The target is 5-methyltetrahydropteroyltriglutamate–homocysteine methyltransferase from Actinomycetota, an enzyme that makes methionine; the chain shown may be only one of its domains: MPFAETVDLVLTVAARTYSFEAANPRHEHEYHLWEDVTLPDGKVLMPGMITDASNIVEHPELIAERLERYARLVGRDHVVAGADCGFSSQATYRPEVEPRVMWAKFDALAEGARIASGRLWR
The binder is an 80-residue minibinder, and its starting version is the first parent sequence: SLLPDEDWAELRAALRAALGPDRPDAEVDDRYARLRDVFDRKAAGEPDANVIYVYFIALLGYVAQGDVDPDRFERFLRRH

The predicted pose of the binder on its target:
Amino acid sequence: MPFAETVDLVLTVAARTYSFEAANPRHEHEYHLWEDVTLPDGKVLMPGMITDASNIVEHPELIAERLERYARLVGRDHVVAGADCGFSSQATYRPEVEPRVMWAKFDALAEGARIASGRLWR
Amino acid sequence: SLLPDEDWAELRAALRAALGPDRPDAEVDDRYARLRDVFDRKAAGEPDANVIYVYFIALLGYVAQGDVDPDRFERFLRRH
């Protein structure tokens, strides 16, 4: 889906949160596309901070930097940490990530989110 | 703040899928209640909404992998 159509959907749908893939090589560069988007009060993005496409555990600082750059573009009130869609209960495919690695990624995600929040809400 | 009702409905649906369609509703409800209790106890002491959301995402991922043991989820939460 082209980005302009994604923005239209986010802005017109009543749902509070919008989850999307943002942590894999196909999508990680797309954070900057949000730079000219203003979100209405109450709307929250949930960009993925950990990828389901790799067994490499993301560093908590990388996760924090990923979250912070979204927050700087759309506002700290408009972002919460997400995970790429392969970690979703509704995924139609199993993630390529091993279970022990998955837990390590969630550990990193929790730590990275705390780091980012400490910086954003100082 | 508390998660919206649609997030909890997603967890319940994921739990039924993980336990199997033939499991009695009472068994699904009991497991849901135990997992919810573990989450709620941790979230009650957590001021950071991002971290609360991470706990929930981890719970969904945990259940999506077919692991529905409240004690294992609690051990994850204790590290944070």
């Amino acid at each position: 889906m082209p980005f302009a159509e994604t923005v239209d959907l986010v802005l017109t749908v009543a749902a509070r949160t919008y989850s999307f893939e943002a942590a894999n090589p196909r999508h990680e560069h797309e954070y900057h596309l949000w730079e000219d988007v203003t979100l209405p009060d109450g709307k929250v993005l949930m960009p993925g901070m950990i990828t389901d496409a790799s067994n490499i555990v993301e560093h908590p600082e990388l996760i924090a930097e990923r979250l912070e750059r979204y927050a700087r573009l759309v506002g700290r009130d408009h972002v919460v940490a997400g995970a790429d869609c392969g970690f979703s209960s509704q995924a139609t495919y199993r993630p390529e990530v091993e279970p022990r690695v998955m837990w390590a990624k969630f550990d990193a995600l929790a730590e990275g989110a705390r780091i980012a929040s400490g910086r954003l809400w100082r | 703040s508390l998660l919206p009702d649609e997030d909890w409905a997603e967890l319940r649906a994921a739990l039924r899928a993980a336990l199997g369609p033939d499991r009695p509703d009472a068994e699904v409800d009991d497991r849901y209640a135990r997992l919810r209790d573990v989450f709620d106890r941790k979230a009650a002491g957590e001021p950071d909404a991002n971290v609360i959301y991470v706990y929930f995402i981890a719970l969904l991922g945990y259940v999506a992998q077919g692991d529905v043991d409240p004690d294992r989820f609690e051990r994850f939460l204790r590290r944070h």

The site on the target combines a greasy surface with a few polar and charged points. Target helices supply Leu67, Phe87, Met102, Trp103, Phe106, Leu109 and Ala110, along with the charged Asp107 and Arg114 and the polar Ser117. Loops add Arg16 and the stretch from Arg76 to Ala83, and strands add Met46.

The binder meets this surface mostly through its helix 3. There Asn50 hydrogen-bonds to target Ser117 and the backbone of target Ala81, while Val54, Ile57, Ala58 and Tyr62 cover greasy target residues. Glu46, in the loop before that helix, forms a salt bridge with target Arg114. On helix 4, Phe76 lies against target Trp103 and Phe106, and Arg79 pairs with target Asp107. All structures and outcomes here are computed: the effect of each change is inferred from how a structure prediction model rates the interface, not from an experiment.

The first candidate carries three replacements: E10H on helix 1, N50W on helix 3 and R72L on helix 4. Predicted binding is greatly reduced, and the parent sequence stays. Before the change, Asn50 makes the hydrogen bonds described above, while Glu10 only grazes target Ser88 and Ser89, and Arg72 only grazes target Trp103. The new side chains cannot be placed reliably, so their contacts can't be compared. Trp is far bulkier than Asn and may not fit at position 50, but the three replacements are not separated.

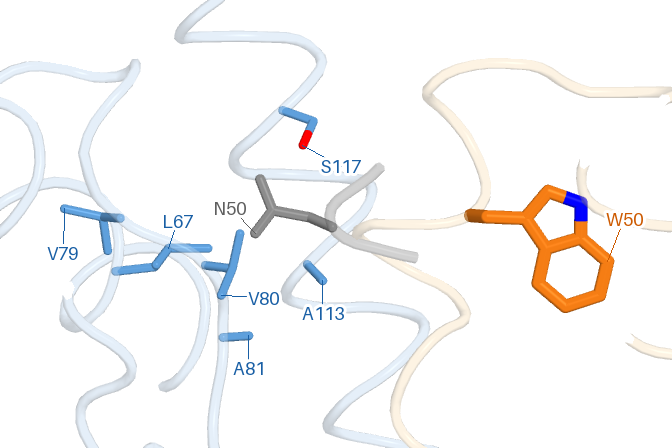
N50W, laid onto the earlier design's pose, with the old side chain in gray, the new one in orange and target residues Leu67, Val79, Val80, Ala81, Ala113 and Ser117 in blue. Each close-up shows one of several predicted models, with close polar atoms joined by dashes; the text counts only contacts that most of the models share.

Next comes a single replacement in the middle of helix 3, A58K. It leaves predicted binding greatly reduced, so the parent sequence is kept. Ala58 sits against target Phe106, a greasy aromatic ring. The model gives no reliable position for Lys58. A likely reason for the loss is that a long, positively charged side chain replaces a small, nonpolar one at a greasy spot.

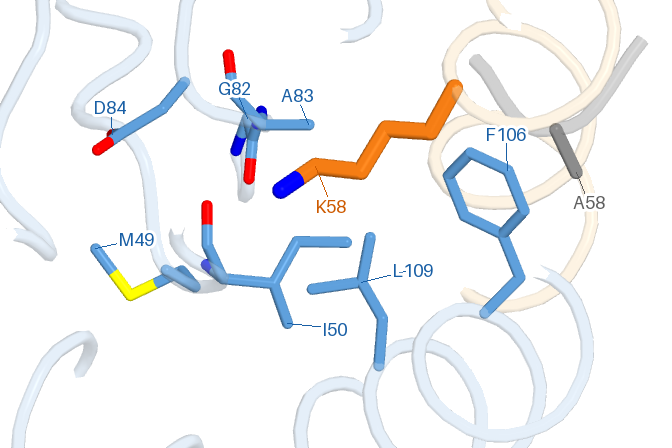
A58K, laid onto the earlier design's pose, near target residues Met49, Ile50, Gly82, Ala83, Asp84, Phe106 and Leu109.

Another candidate pairs I57Q on helix 3 with R79Y on helix 4. With both in place, predicted binding is reduced, and the parent sequence does not change. Ile57 covers target Met46 and Gly82, whereas Gln57 lies against target Phe106 instead. Arg79 loses its salt bridge with target Asp107, since Tyr carries no charge to pair with it, and Tyr79 finds no lasting contact. Nearby, Phe76 also lets go of target Phe106 and Asp107. The missing charge pair may matter, though the two replacements can't be told apart.

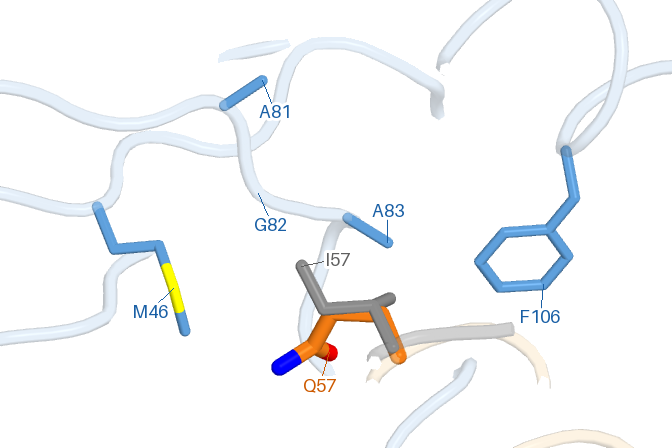
I57Q near target residues Met46, Ala81, Gly82, Ala83 and Phe106.

The replacement A49R falls at the start of helix 3, just before Asn50. Predicted binding is improved, and Arg49 joins the parent sequence. Neither Ala49 nor Arg49 shows a steady contact with the target in these models, so the contacts do not explain the gain.

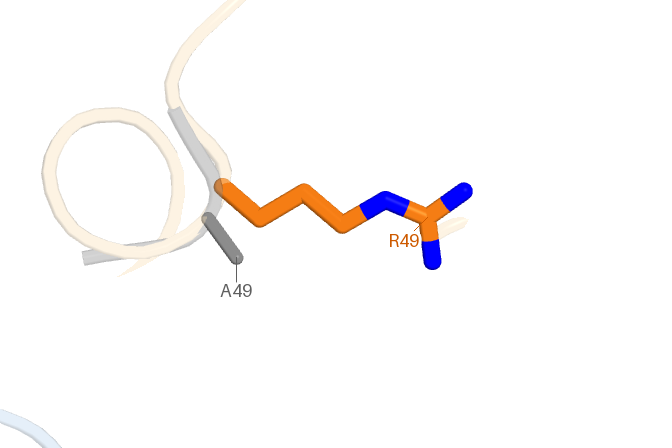
A49R, with no target residue close enough to be drawn.

Three replacements now arrive together: E46Q in the loop, L60F on helix 3 and F76L on helix 4. Here predicted binding is greatly reduced, and the parent sequence with Arg49 stands. Gln46 has no charge, and the salt bridge to target Arg114 disappears. Phe60 settles against target Ser88, where Leu60 only brushed target Phe87. Leu76 still reaches target Trp103 but no longer target Phe106 or Asp107. Arg49 gains a hydrogen bond to the backbone of target Val79, yet the His80 backbone loses its bond to target Arg114. Losing the charge pair probably hurts, but its share is unknown.

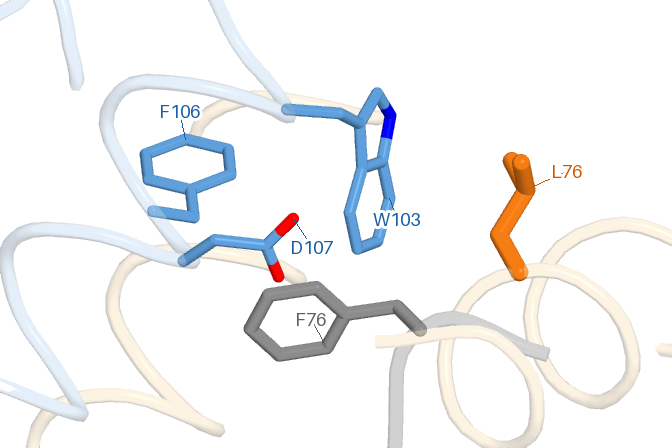
F76L near target residues Trp103, Phe106 and Asp107.

F73N is a lone replacement on helix 4. Its effect is large: predicted binding is greatly reduced, and Phe73 remains in the parent sequence. Phe73 touches target Trp103 only lightly, and Asn73 does not hold even that contact. Phe76 also loses its contact with target Asp107. Swapping a greasy ring for a polar side chain is a plausible cause, although such small contact changes do not account for so large a drop.

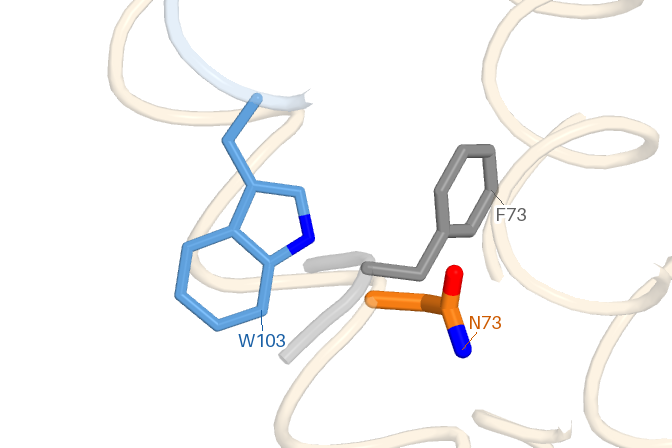
F73N near target residue Trp103.

The next candidate joins E46P in the loop to Q65R near the end of helix 3. Predicted binding is again greatly reduced, and the parent sequence holds. Pro46 cannot form the salt bridge that Glu46 makes with target Arg114. Arg65 does gain contacts: its side chain hydrogen-bonds to the backbone of target Gly86 and Phe87 and lies along Phe87 and Met102, giving up Pro95. Ile57 meanwhile loses target Met46. The lost charge pair may outweigh the new contacts, but the pairing leaves this open.

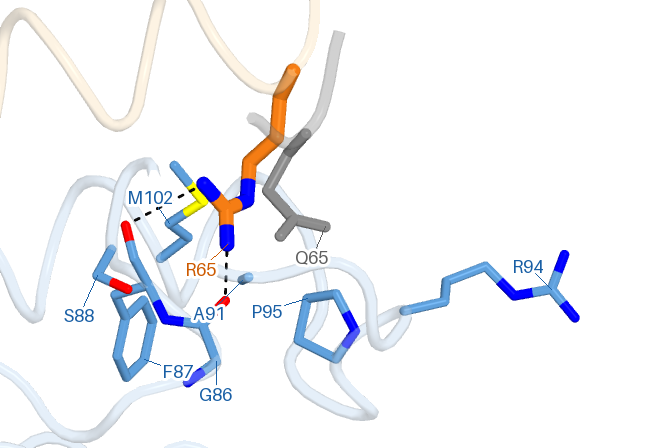
Q65R near target residues Gly86, Phe87, Ser88, Ala91, Arg94, Pro95 and Met102.

I57V trims one carbon from a helix 3 side chain. Predicted binding is essentially unchanged, and the parent sequence keeps Ile57. The isoleucine touches target Met46, Gly82 and Phe106, while the valine keeps only Phe106. Both side chains are greasy and similar in shape, which may be why the swap costs so little.

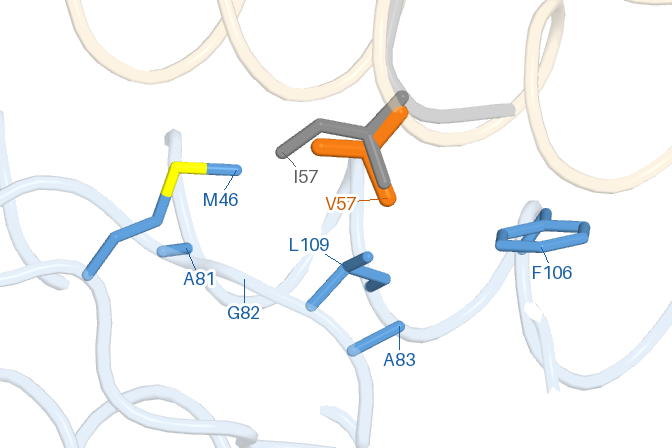
I57V near target residues Met46, Ala81, Gly82, Ala83, Phe106 and Leu109.

A14Q on helix 1 and Y62M on helix 3 are tried as a pair. The result is greatly reduced predicted binding, with no change to the parent sequence. Ala14 had only a faint contact with target Ser89, and Gln14 has no steady one. Tyr62 covers target Met102, Trp103 and Phe106; Met62 touches Tyr93, Pro95, Met102 and Phe106. However, the whole binder is modelled in a different position, so these contacts are not a like-for-like comparison and do not explain the drop.

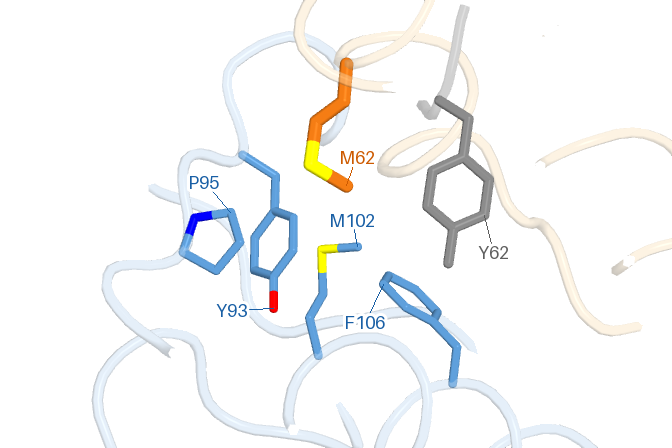
Y62M near target residues Tyr93, Pro95, Met102 and Phe106, with the old binder laid onto the new pose.

A17V on helix 1 and V51L on helix 3 form the next candidate. Predicted binding is improved, and both replacements enter the parent sequence. Residue 17 has no steady target contact before or after. Val51 lies against target Arg114, and Leu51 keeps that contact while adding target Ala110. The longer greasy side chain probably helps by covering more of the surface, though the part played by Val17 is not isolated.

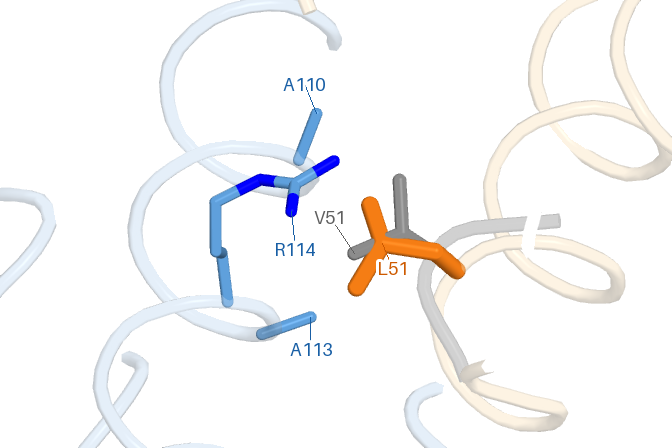
V51L near target residues Ala110, Ala113 and Arg114.

A further candidate combines E10R on helix 1, A58G on helix 3 and F76D on helix 4. Predicted binding is greatly reduced, and the parent sequence is retained. Arg10 hydrogen-bonds to the backbone of target Ser88, replacing Glu10's bond to Ser89. Gly58 hardly meets target Phe106, and Asp76 loses both Phe106 and Asp107. The Glu46 salt bridge breaks too, even as Val17 and Leu60 gain contacts with target Ala91 and Ser88. Putting a negative charge near the target's own Asp107 is a likely problem, but only one of several changes.

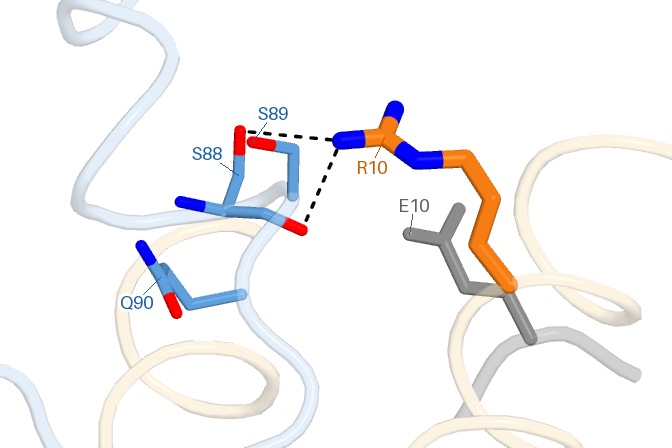
E10R near target residues Ser88, Ser89 and Gln90.

L51F tests a larger side chain at position 51 by itself. Predicted binding is greatly reduced, and Leu51 stays in the parent sequence. Phe51 keeps target Ala110 and Arg114 and adds Ala113, so its own contacts grow. Next to it, though, Asn50 loses its hydrogen bonds to target Ser117 and the backbone of target Ala81. The bulky ring may be disturbing its neighbor.

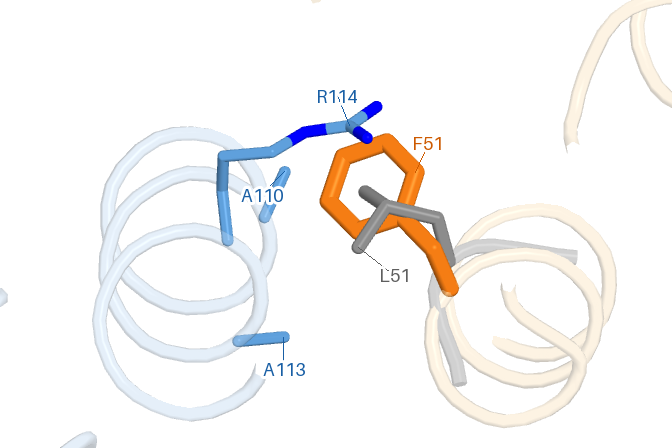
L51F near target residues Ala110, Ala113 and Arg114.

Three helix 3 replacements come together next: I57V, Y62G and Q65F. Predicted binding is improved, and all three join the parent sequence. Val57 now touches target Leu109 in place of Met46, Gly82 and Phe106. Gly62 gives up most of Tyr62's contact with Met102, Trp103 and Phe106. Phe65 keeps target Met102 and gains Phe87 and Val97, a good match of greasy ring to greasy surface that may drive the gain. I57V alone made no difference in an earlier parent sequence, but Y62G and Q65F are not separated.

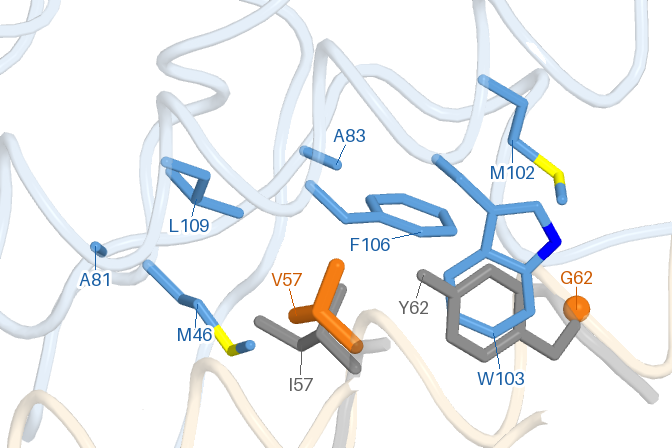
I57V and Y62G near target residues Met46, Ala81, Ala83, Met102, Trp103, Phe106 and Leu109.

V57F and A58I enlarge two neighboring side chains on helix 3. Predicted binding is reduced, and the parent sequence stays put. Phe57 moves from target Leu109 to Met46, while Ile58 keeps Phe106 and adds Leu109. Leu51 and Tyr55 also gain contacts with target Ala113 and Arg114. Against this, Arg49 loses its hydrogen bond to the backbone of target Asp77 and its contact with Val80, and Asn50 loses its bond to the backbone of Ala81. The added bulk may be what upsets these polar contacts.

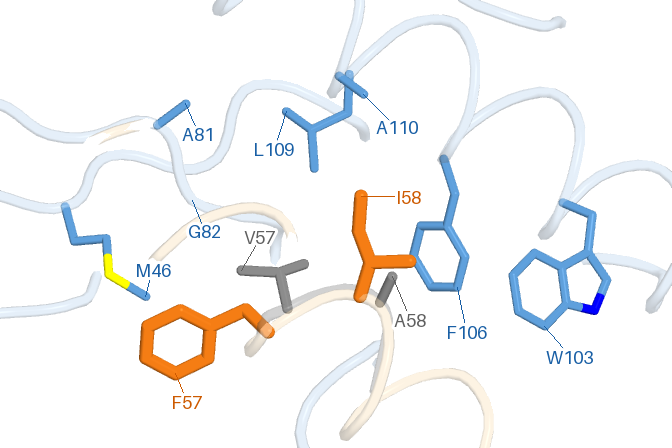
V57F and A58I near target residues Met46, Ala81, Gly82, Trp103, Phe106, Leu109 and Ala110.

Toward the end of helix 3, G61A is paired with F65K. This candidate has greatly reduced predicted binding, and the parent sequence is untouched. Gly61 only skims target Phe87, Met102 and Phe106, while Phe65 sits firmly among Phe87, Val97 and Met102. In the new model the binder lies elsewhere, with Ala61 against target Val7 and Lys65 against Ala4. A charged lysine is a poor substitute for a ring in a greasy area, which may contribute, but G61A could as well.

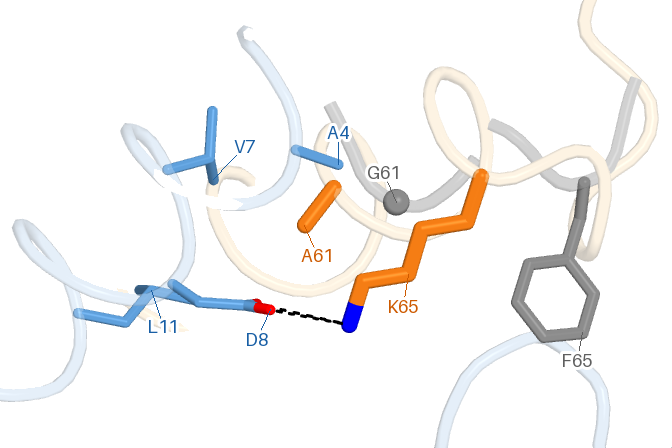
G61A and F65K near target residues Ala4, Val7, Asp8 and Leu11, with the old binder laid onto the new pose.

E46Y, V57Y and R79K touch the loop, helix 3 and helix 4 at once. Predicted binding is reduced, so none of them is carried forward. Tyr46 has no steady contact and no charge, and the salt bridge to target Arg114 is gone. Tyr57 gains a hydrogen bond to target Ser19 and contacts with Met46 and Gly82, but loses Leu109. Lys79 preserves the salt bridge with target Asp107. Tyr53 loses its hydrogen bond to target Arg16. The missing charge at position 46 is a reasonable suspect, not a proven one.

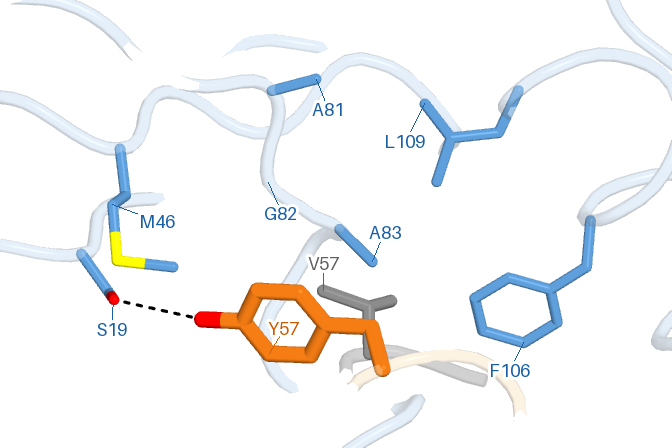
V57Y near target residues Ser19, Met46, Ala81, Gly82, Ala83, Phe106 and Leu109.

R49F and F65Y alter the two ends of helix 3. Predicted binding is greatly reduced, and the parent sequence remains. Phe49 still meets target Val80 but cannot make Arg49's side-chain hydrogen bond to the backbone of Asp77. Tyr65 keeps target Phe87, Val97 and Met102 and adds Pro95. Asn50 loses its bond to target Ser117. Since Tyr65 keeps its contacts, the lost polar contacts are the likelier cause, though this is not isolated.

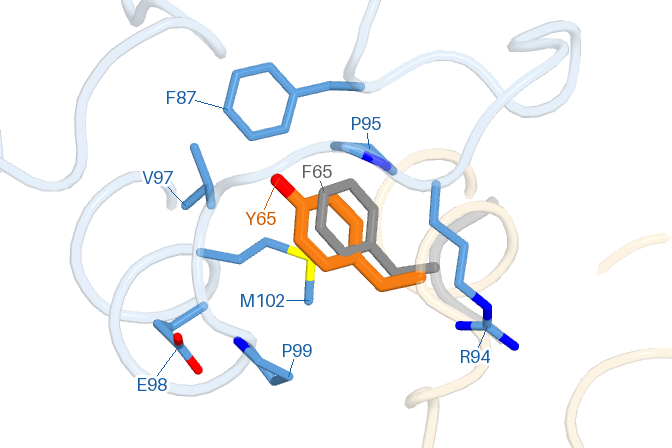
F65Y near target residues Phe87, Arg94, Pro95, Val97, Glu98, Pro99 and Met102.

L2F near the start of the chain, E10R on helix 1 and V54A on helix 3 make up another candidate. Predicted binding is reduced, and the parent sequence is kept. Residue 2 loses its backbone hydrogen bond to target Arg16. Arg10 gains a hydrogen bond to target Ser88. Ala54 still touches target Leu109 and Ala110, but its smaller side chain offers less greasy surface, which may cost something. Phe65 also loses target Val97. The three effects can't be separated.

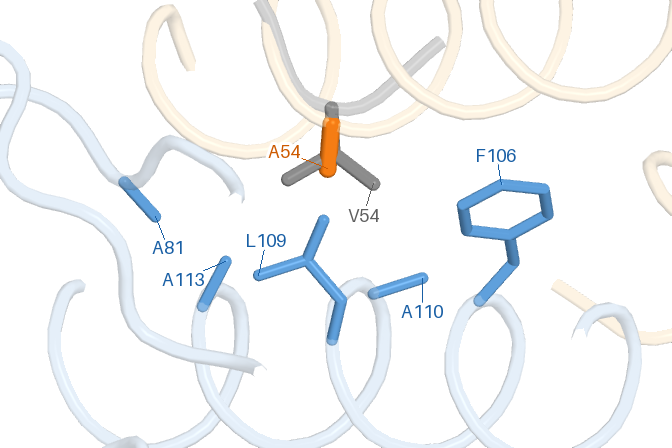
V54A near target residues Ala81, Phe106, Leu109, Ala110 and Ala113.

The overall best is therefore the parent sequence carrying A17V, A49R, V51L, I57V, Y62G and Q65F, and its predicted binding is greatly improved over the starting version: SLLPDEDWAELRAALRVALGPDRPDAEVDDRYARLRDVFDRKAAGEPDRNLIYVYFVALLGGVAFGDVDPDRFERFLRRH

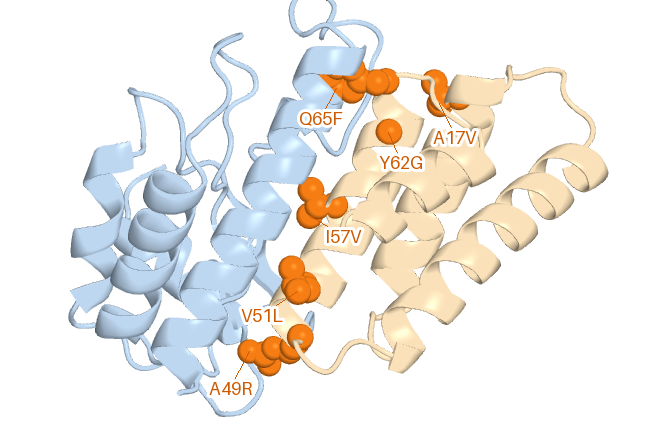
The whole final complex, with the target in pale blue, the binder in pale orange and the side chains that differ from the start shown as orange spheres.

What the predictions favor is a helix 3 that is greasy along its length and polar at its beginning. Asn50 is best left free to hydrogen-bond to target Ser117 and the backbone of Ala81; candidates that replace it or lose either bond all do worse. Arg49 helps when introduced alone, and in the final model it bonds to the backbone of target Asp77. Position 51 favors a mid-sized greasy side chain: Leu arrives with a gain, shared with A17V, while Phe alone is costly.

Facing target Phe106 and Leu109, position 58 is best kept small and nonpolar. Lys is clearly poor there, while Gly and Ile appear only in losing combinations. Position 57 tolerates Ile or Val, and its Gln, Phe and Tyr versions all come in weaker candidates. Phe65 suits the greasy pocket formed by target Phe87, Val97 and Met102, though its gain is shared with Y62G and I57V.

Charge matters at the edges. Glu46 opposite target Arg114 is worth keeping, as every uncharged replacement there belongs to a losing candidate. A positive residue at 79 suits target Asp107, and Lys keeps that pairing. On helix 4, Phe73 should stay, and Phe76 probably should too. The main things to avoid are charge against the greasy patch, bulk that disturbs Asn50, and trusting new contacts alone: several candidates gain them and are still predicted to bind less well.